# Designing a minibinder against a DUF6984 family protein

The target is a DUF6984 family protein from *Nitrospirillum amazonense*.

Target sequence: MSERALSSKELLIIRKFAERLDPGKRQILIQDMENAVVESTRANGEVIKLRINGYARPSYHGQHSYSPGGVLLDADHTEIEVVLYADENDRLLELEFIRREEGDIIEPQWNTLRFLW

Starting binder sequence: MARLILRDEDGREIVLEAVDPVVREFRKDNVRVIIRPLNDYHALVRLFDPKGRETTLDGHAFIDKKGNLVVRARDPKGDRYYLVVEQ

Here is the predicted structure of the unmutated complex.
Amino acid sequence: MSERALSSKELLIIRKFAERLDPGKRQILIQDMENAVVESTRANGEVIKLRINGYARPSYHGQHSYSPGGVLLDADHTEIEVVLYADENDRLLELEFIRREEGDIIEPQWNTLRFLW
Amino acid sequence: MARLILRDEDGREIVLEAVDPVVREFRKDNVRVIIRPLNDYHALVRLFDPKGRETTLDGHAFIDKKGNLVVRARDPKGDRYYLVVEQ
């Protein structure tokens, strides 16, 4: 699968996560985002794996989520949880969307994005 | 009695039976799973393999329309697990 640039919605989401971080961690996440490409996607685009130009990610890198997570509504008003992951070196790794009900994501209502807490 | 359906990233399923409904502990043979809901969105999942090795999974939890607790979890390597607790 060919790599691609992050979409405007993907960039917006990551910036929103970054806004909620301490200044040092915010700068690192923004720089990672600016150097990122979408390496691959899984689960019909619900899992978006990122590669950072100039960063050699360890093969066995661990992961943890940025806090807080995001939530937005699907077309049927079901919540979609938005999770951003970092690797064990705190470098941007993956964006995931989790529909909080059975079935595939229908059509995200991006203007409903909010953050938990 | 409550039971846990655990599906790994490859789609393999096992069904574990409740050992302690209050603590949400489930067992199938030598495999154990303990689920601790933290809030409306998160749960901790402790998975023990047949040799007793523990993996803690970072879980994203919700109650589906059938009333089942659903947890979508990741291990530290990023492998995905789906857990459904049925009453």
């Amino acid at each position: 699968m060919s790599e691609r640039a992050l979409s405007s919605k993907e960039l917006l989401i990551i910036r929103k996560f970054a806004e909620r971080l301490d200044p040092g961690k915010r700068q690192i996440l923004i720089q990672d985002m600016e150097n990122a490409v979408v390496e691959s996607t899984r689960a019909n685009g619900e899992v978006i794996k990122l590669r950072i130009n100039g960063y050699a990610r360890p093969s066995y890198h661990g992961q943890h989520s940025y806090s807080p997570g995001g939530v937005l509504l699907d077309a049927d008003h079901t919540e979609i949880e938005v999770v951003l992951y970092a690797d064990e070196n705190d470098r941007l790794l993956e964006l995931e969307f989790i529909r909080r009900e059975e079935g595939d994501i229908i059509e995200p209502q991006w203007n409903t994005l909010r953050f938990l807490w | 009695m409550a039971r846990l359906i655990l599906r790994d990233e490859d789609g393999r399923e096992i069904v574990l039976e409740a050992v302690d409904p209050v603590v949400r502990e489930f067992r199938k043979d030598n495999v154990r799973v303990i689920i601790r809901p933290l809030n409306d969105y998160h749960a901790l999942v402790r998975l023990f393999d047949p040799k007793g090795r523990e993996t803690t999974l970072d879980g994203h939890a919700f109650i589906d329309k059938k009333g089942n607790l659903v947890v979508r979890a990741r291990d530290p390597k990023g492998d995905r697990y789906y857990l459904v607790v049925e009453q």

All structures and binding effects described here are computed predictions, not laboratory measurements.

## Trial 1: D64S

The predicted verdict on D64S is that it stabilizes binding. Asp64, on a binder strand, sits near the like-charged target Glu102, whereas serine hydrogen-bonds to that glutamate and rests against it. The binder shifts, bringing its Asn68 and Val70 onto Glu102 while its Asp40 and Tyr41 lose contacts. Relief of charge repulsion is the likely benefit, and D64S enters the parent sequence.

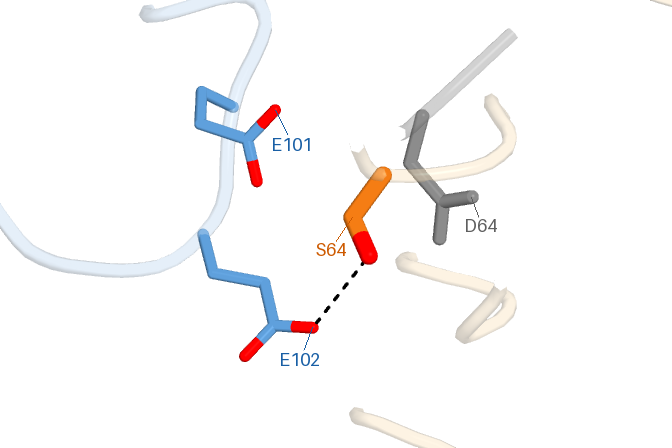
D64S beside target Glu101 and Glu102, with the old side chain gray, the new one orange and target residues blue. Throughout, dashed lines are the polar contacts of just the one model drawn; a bond that most other predictions lack is treated as absent in the text.

## Trial 2: K66L

After K66L, the binder is expected to lose affinity relative to the parent sequence. Lysine and leucine both only graze target Glu102 from this loop, so the contacts do not explain the loss. A greasy side chain may be poorly suited to the edge of the interface. Lys66 stays.

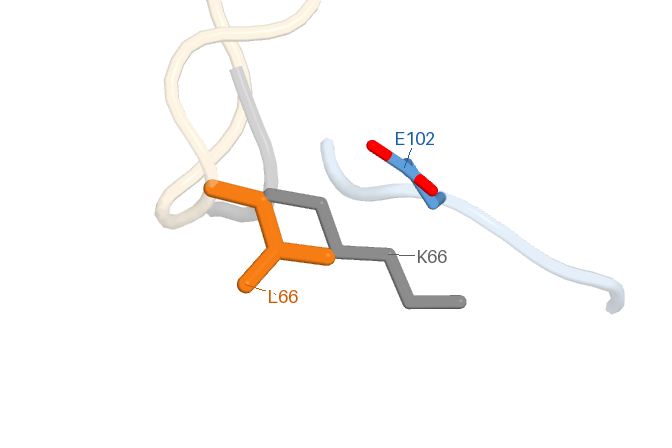
K66L near target Glu102.

## Trial 3: R74E

For predicted binding, R74E is strongly detrimental. Arg74, on a binder strand, forms salt bridges with target Glu94 and Glu96. With glutamate there, the binder cannot be placed reliably, plausibly because an acid now faces an acidic patch. The mutation is dropped.

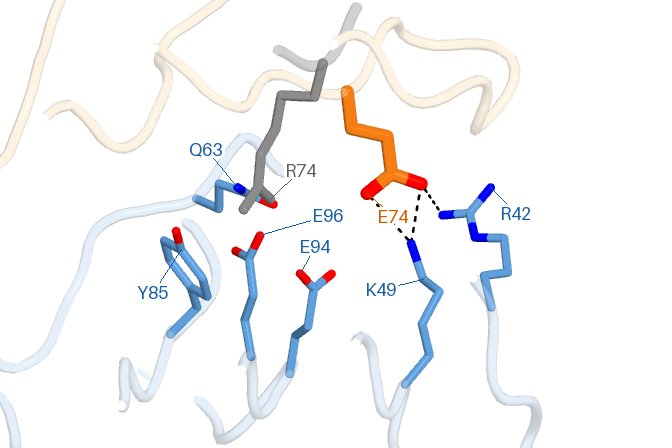
R74E with target residues including Tyr85, Glu94 and Glu96.

## Trial 4: S64A

S64A probably makes no difference to modelled binding. Alanine still lies against target Glu102 but gives up the hydrogen bond, and the binder shifts so that its His60 engages target Glu81. This suggests that removing the negative charge at position 64 matters more than supplying a hydroxyl. Ser64 is retained.

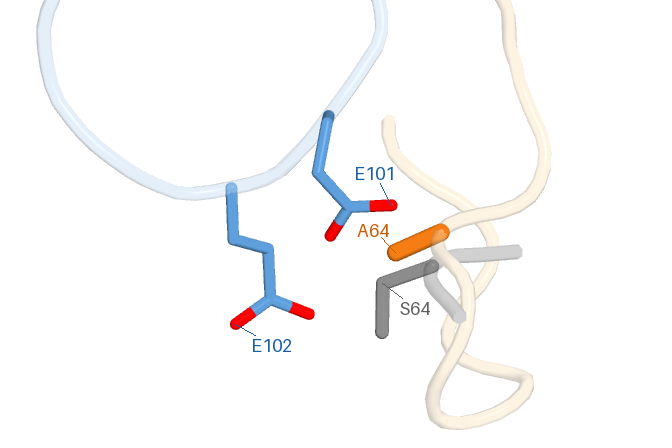
S64A beside target Glu101 and Glu102.

## Trial 5: R72K

The computed verdict on R72K is stabilizing. Binder Arg72 reaches from its strand to hydrogen-bond with the backbone of target Arg99, Glu101 and Gly103, but also sits close to the positive charge of Arg99. Lysine keeps only the bond to the Arg99 backbone and avoids the charge conflict, which may outweigh the lost contacts. R72K joins the parent sequence.

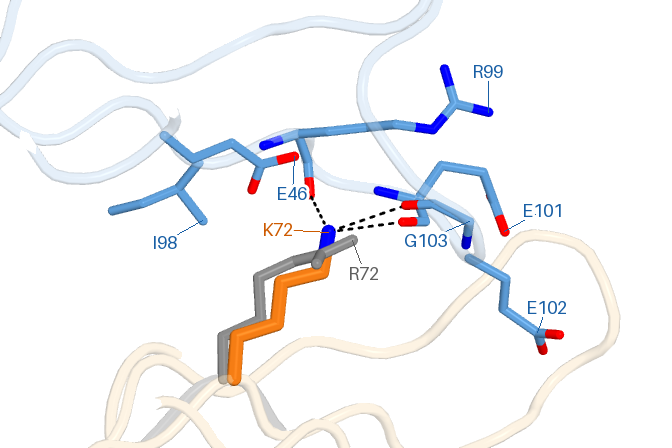
R72K with target residues including Arg99, Glu101 and Gly103.

## Trial 6: K77E

After K77E, predicted affinity is on a par with the parent sequence. Lys77, in a binder loop, only brushes target Arg42 and Lys49, and glutamate finds no lasting partner. Charge here seems to count for little, and the mutation is not kept.

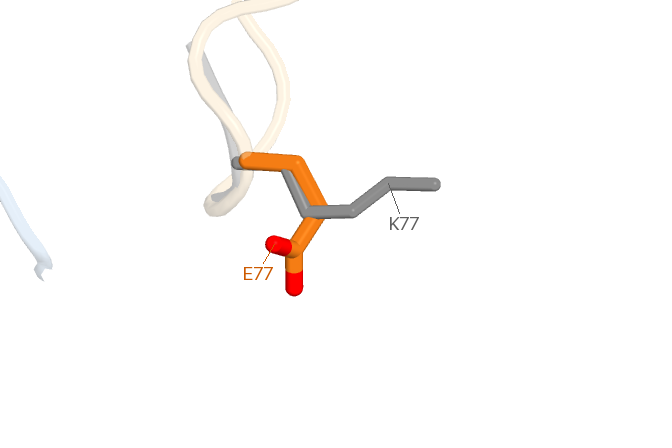
K77E, with the old binder overlaid on the new pose.

## Trial 7: R74K

As far as modelled binding goes, R74K is neutral. Lysine preserves the salt bridges to target Glu94 and Glu96, and leans on Glu96 where arginine leans on target Val47. The positive charge appears to be the essential feature. Arg74 stays.

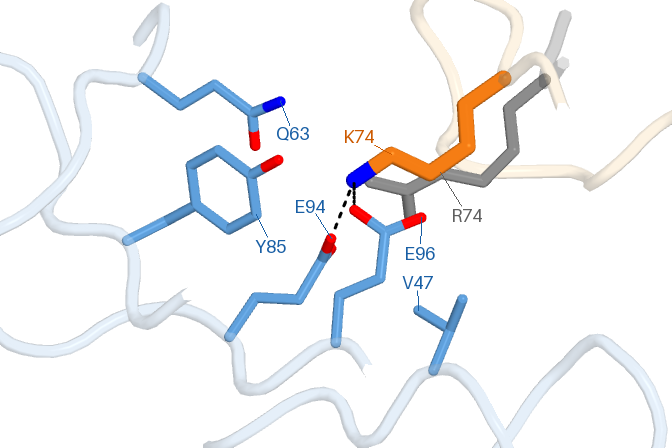
R74K with target residues including Val47, Glu94 and Glu96.

## Trial 8: F62H

F62H is predicted to impair binding severely. Phe62, on a binder strand, lies against target Arg100 and Glu101. Histidine keeps the Arg100 contact but trades packing on Glu101 for a hydrogen bond to its backbone. The smaller, more polar ring probably covers the aliphatic parts of these residues less well. Phe62 is retained.

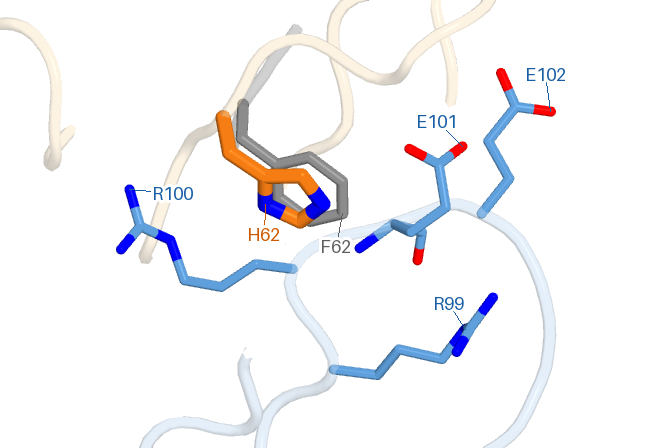
F62H against the target stretch from Arg99 to Glu102.

## Trial 9: K65R

The predicted verdict on K65R is neutral. Lys65, in a binder loop, touches target Glu101 and hydrogen-bonds to it through its own backbone. Arginine adds a salt bridge to Glu101 and a hydrogen bond to target Thr78, but approaches the like-charged target Arg99. These effects may cancel, and Lys65 stays.

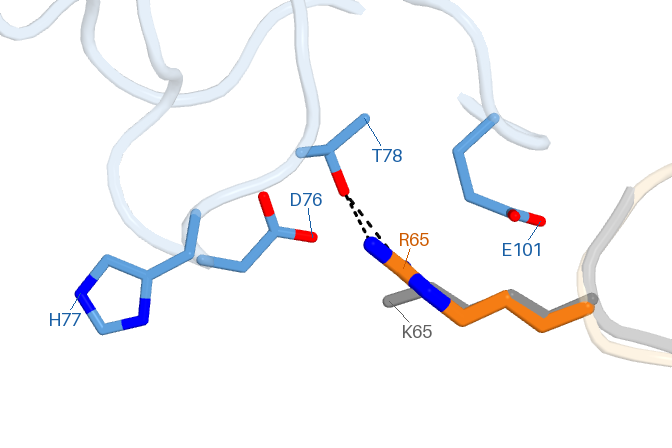
K65R near target Asp76, His77, Thr78 and Glu101.

## Trial 10: K72Y

After K72Y, computed affinity falls below that of the parent sequence. Tyrosine keeps the hydrogen bond to the target Arg99 backbone and settles against target Ile98. However, binder His60 loses its contact with Ile98, and binder Val70 leaves target Glu102. The bulky ring may disturb its neighbours, and it is not kept.

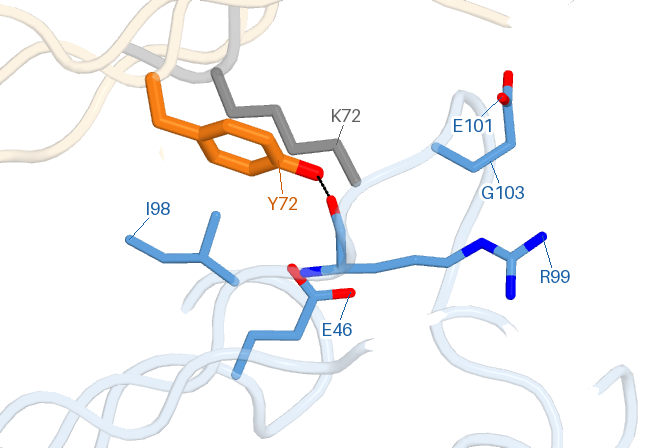
K72Y with target residues including Ile98 and Arg99.

## Trial 11: F62E

For binding the target, F62E is predicted to be highly detrimental. The ring that covers target Arg100 and Glu101 is gone, and no dependable binding arrangement emerges. Glutamate presumably both removes nonpolar surface and repels target Glu101 and Glu102. The parent sequence is unchanged.

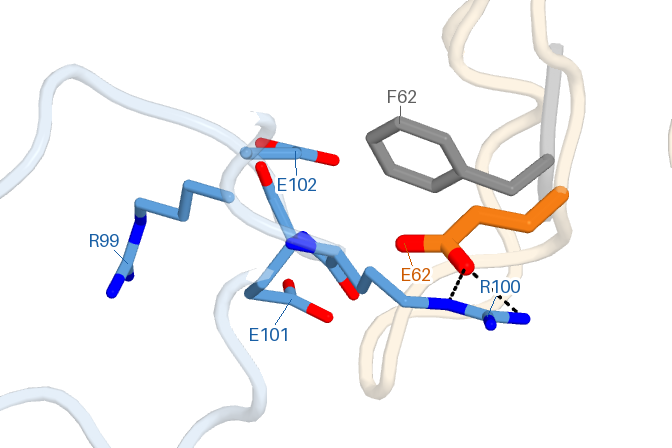
F62E with target Arg99, Arg100, Glu101 and Glu102.

## Trial 12: K66N

K66N probably leaves predicted binding as it is. Like lysine, asparagine makes only glancing contact with target Glu102. Together with K66L, this suggests that the loop position prefers a polar residue but needs no charge. Lys66 remains.

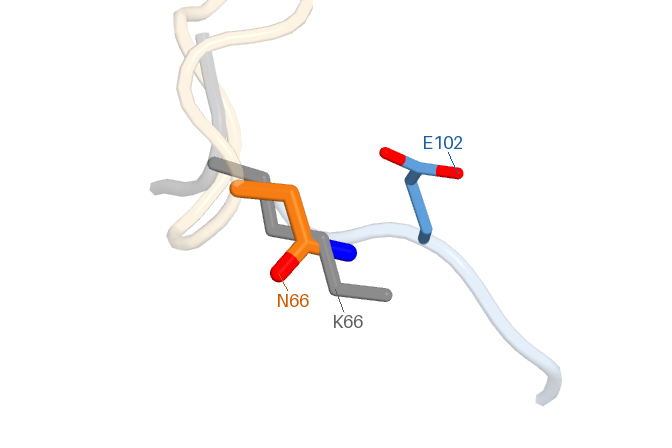
K66N near target Glu102.

## Trial 13: K77I

The modelled verdict on K77I is stabilizing. The loop's faint contacts move from target Arg42 and Lys49 to target His61 and Gln63. Elsewhere, binder Arg80 loses a salt bridge with target Glu46 and approaches target Arg42. These contacts offer no clear explanation for the gain. K77I is carried into the parent sequence.

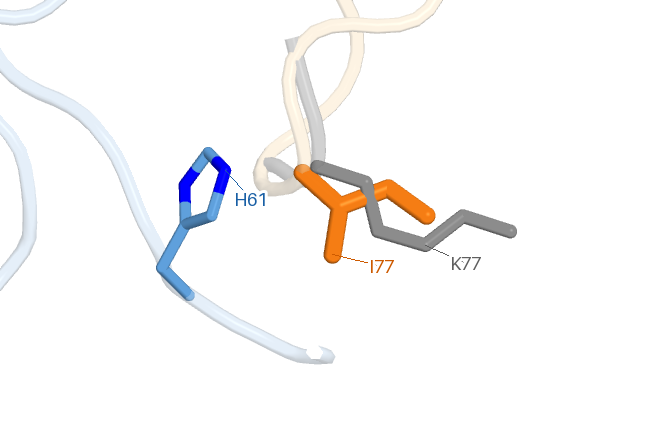
K77I near target His61, with the old binder overlaid on the new pose.

## Trial 14: F62M

After F62M, the binder is expected to show lower affinity than the parent sequence. Methionine still lies against target Arg100 and Glu101, but binder His60 swaps target Glu81 for Tyr85 and Glu96. The loss is milder than with histidine or glutamate, consistent with a flexible nonpolar chain partly replacing the ring. Phe62 stays.

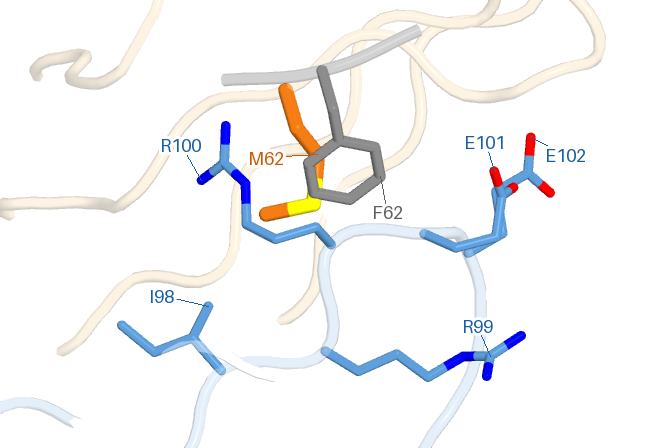
F62M against the target stretch from Ile98 to Glu102.

## Trial 15: E9I

As far as computed binding goes, E9I is detrimental. Glu9, in a binder loop, forms a salt bridge with target Arg42, which isoleucine hardly reaches. Losing that pair is the likely cost, even though binder Arg80 gains salt bridges to target Glu94 and Glu96. Glu9 is retained.

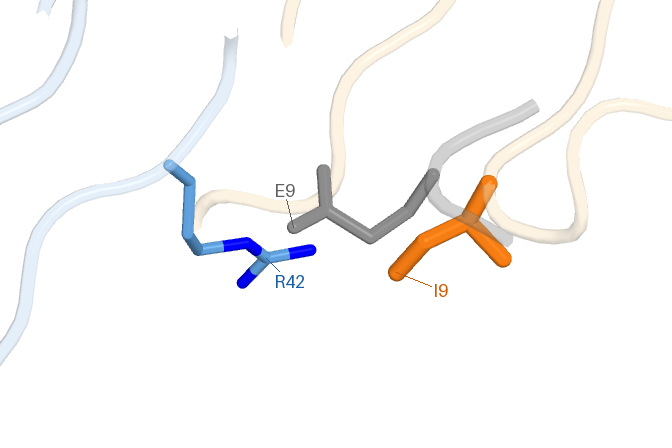
E9I beside target Arg42.

## Trial 16: A61S

A61S is predicted to make no real difference to binding. This binder strand residue hydrogen-bonds to target Arg100 through its backbone, which alanine and serine can do equally well. The parent sequence keeps Ala61.

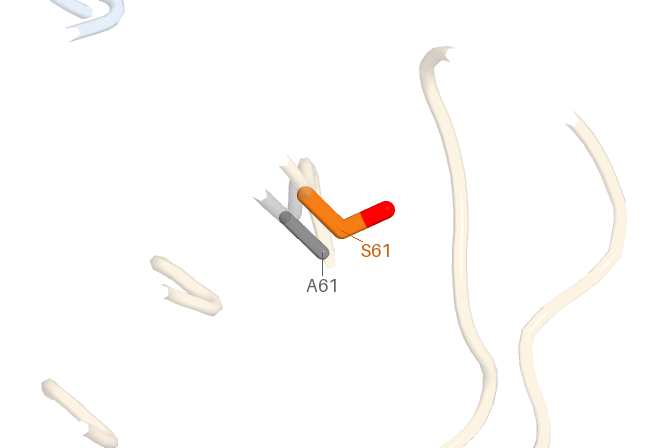
The A61S site on the binder.

## Trial 17: L57V

The predicted verdict on L57V is that it destabilizes binding. Neither residue makes lasting contact with the target from this strand position, so direct contacts do not explain the result. The shorter side chain may alter how the binder supports its binding face. Leu57 stays.

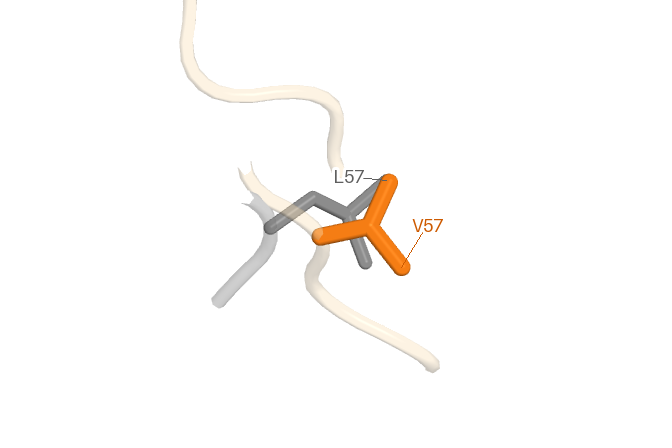
The L57V site on the binder.

## Trial 18: F62R

After F62R, predicted affinity drops far below that of the parent sequence. Phenylalanine's packing on target Arg100 and Glu101 gives way to a complex too uncertain to interpret. Since glutamate fares similarly, the site seems to favor nonpolar surface over either charge. The mutation is discarded.

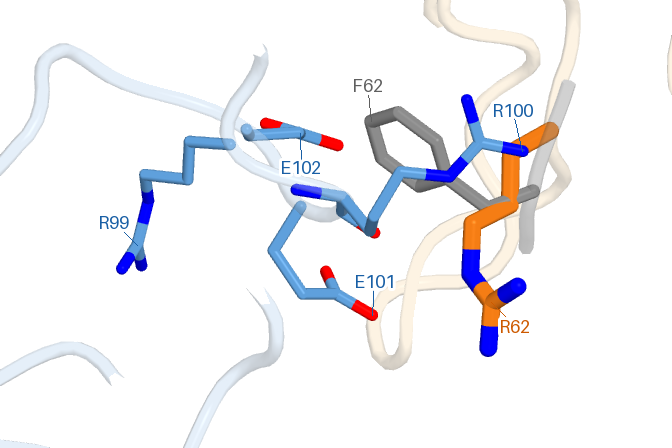
F62R with target Arg99, Arg100, Glu101 and Glu102.

## Trial 19: K72E

For modelled binding, K72E is severely detrimental. Binder Lys72 rests on target Ile98 and hydrogen-bonds to the target Arg99 backbone. Glutamate does neither and sits near target Glu96, where repulsion probably adds to the loss. Lys72 is retained.

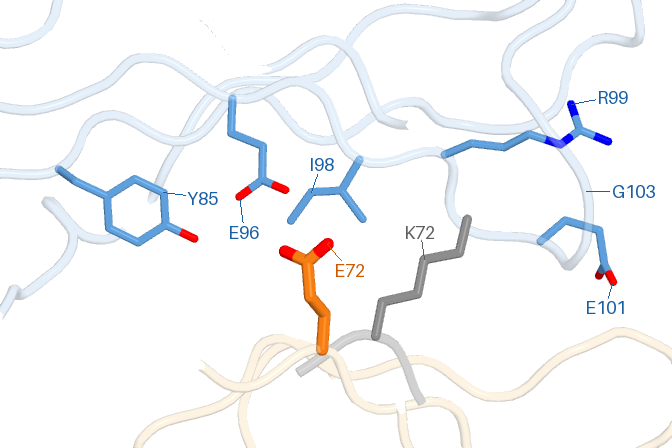
K72E with target residues including Glu96, Ile98 and Arg99.

## Final design

The best design carries D64S, R72K and K77I. Its interface is modelled with confidence, and it is predicted to bind far better than the starting binder.

Final binder sequence: MARLILRDEDGREIVLEAVDPVVREFRKDNVRVIIRPLNDYHALVRLFDPKGRETTLDGHAFISKKGNLVVKARDPIGDRYYLVVEQ

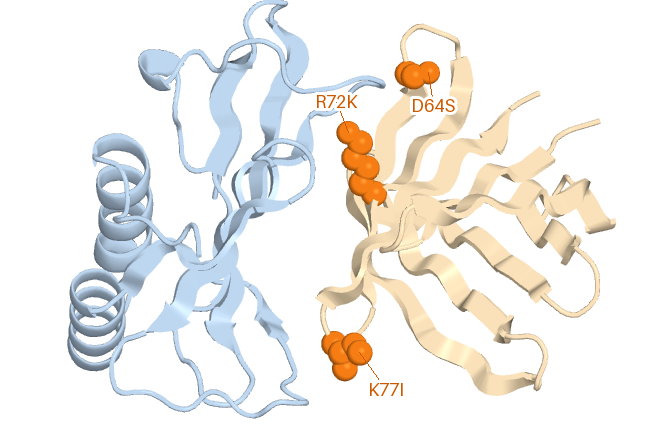
The final complex, with the target pale blue, the binder pale orange and the mutated side chains as orange spheres.

## What this target wants from a binder

The predictions favor a binder whose strands complement the target's largely acidic stretch from Glu94 to Glu102. Binder position 74 needs a positive charge, arginine or lysine, facing target Glu94 and Glu96. Position 72 does best with lysine, which reaches the target Arg99 backbone. Position 62 favors phenylalanine over target Arg100 and Glu101, with methionine a weaker substitute. Position 64 suits a small, uncharged residue beside target Glu102.

Around this core, the predictions favor binder Glu9 opposite target Arg42 and a polar residue at binder position 66. They also prefer binder Leu57 and Ile77, for reasons the contacts do not reveal.

The main things to avoid in the binder are acids at positions 64, 72 and 74, and polar or charged residues at 62. Extra contacts alone, as with K65R, do not guarantee better predicted binding.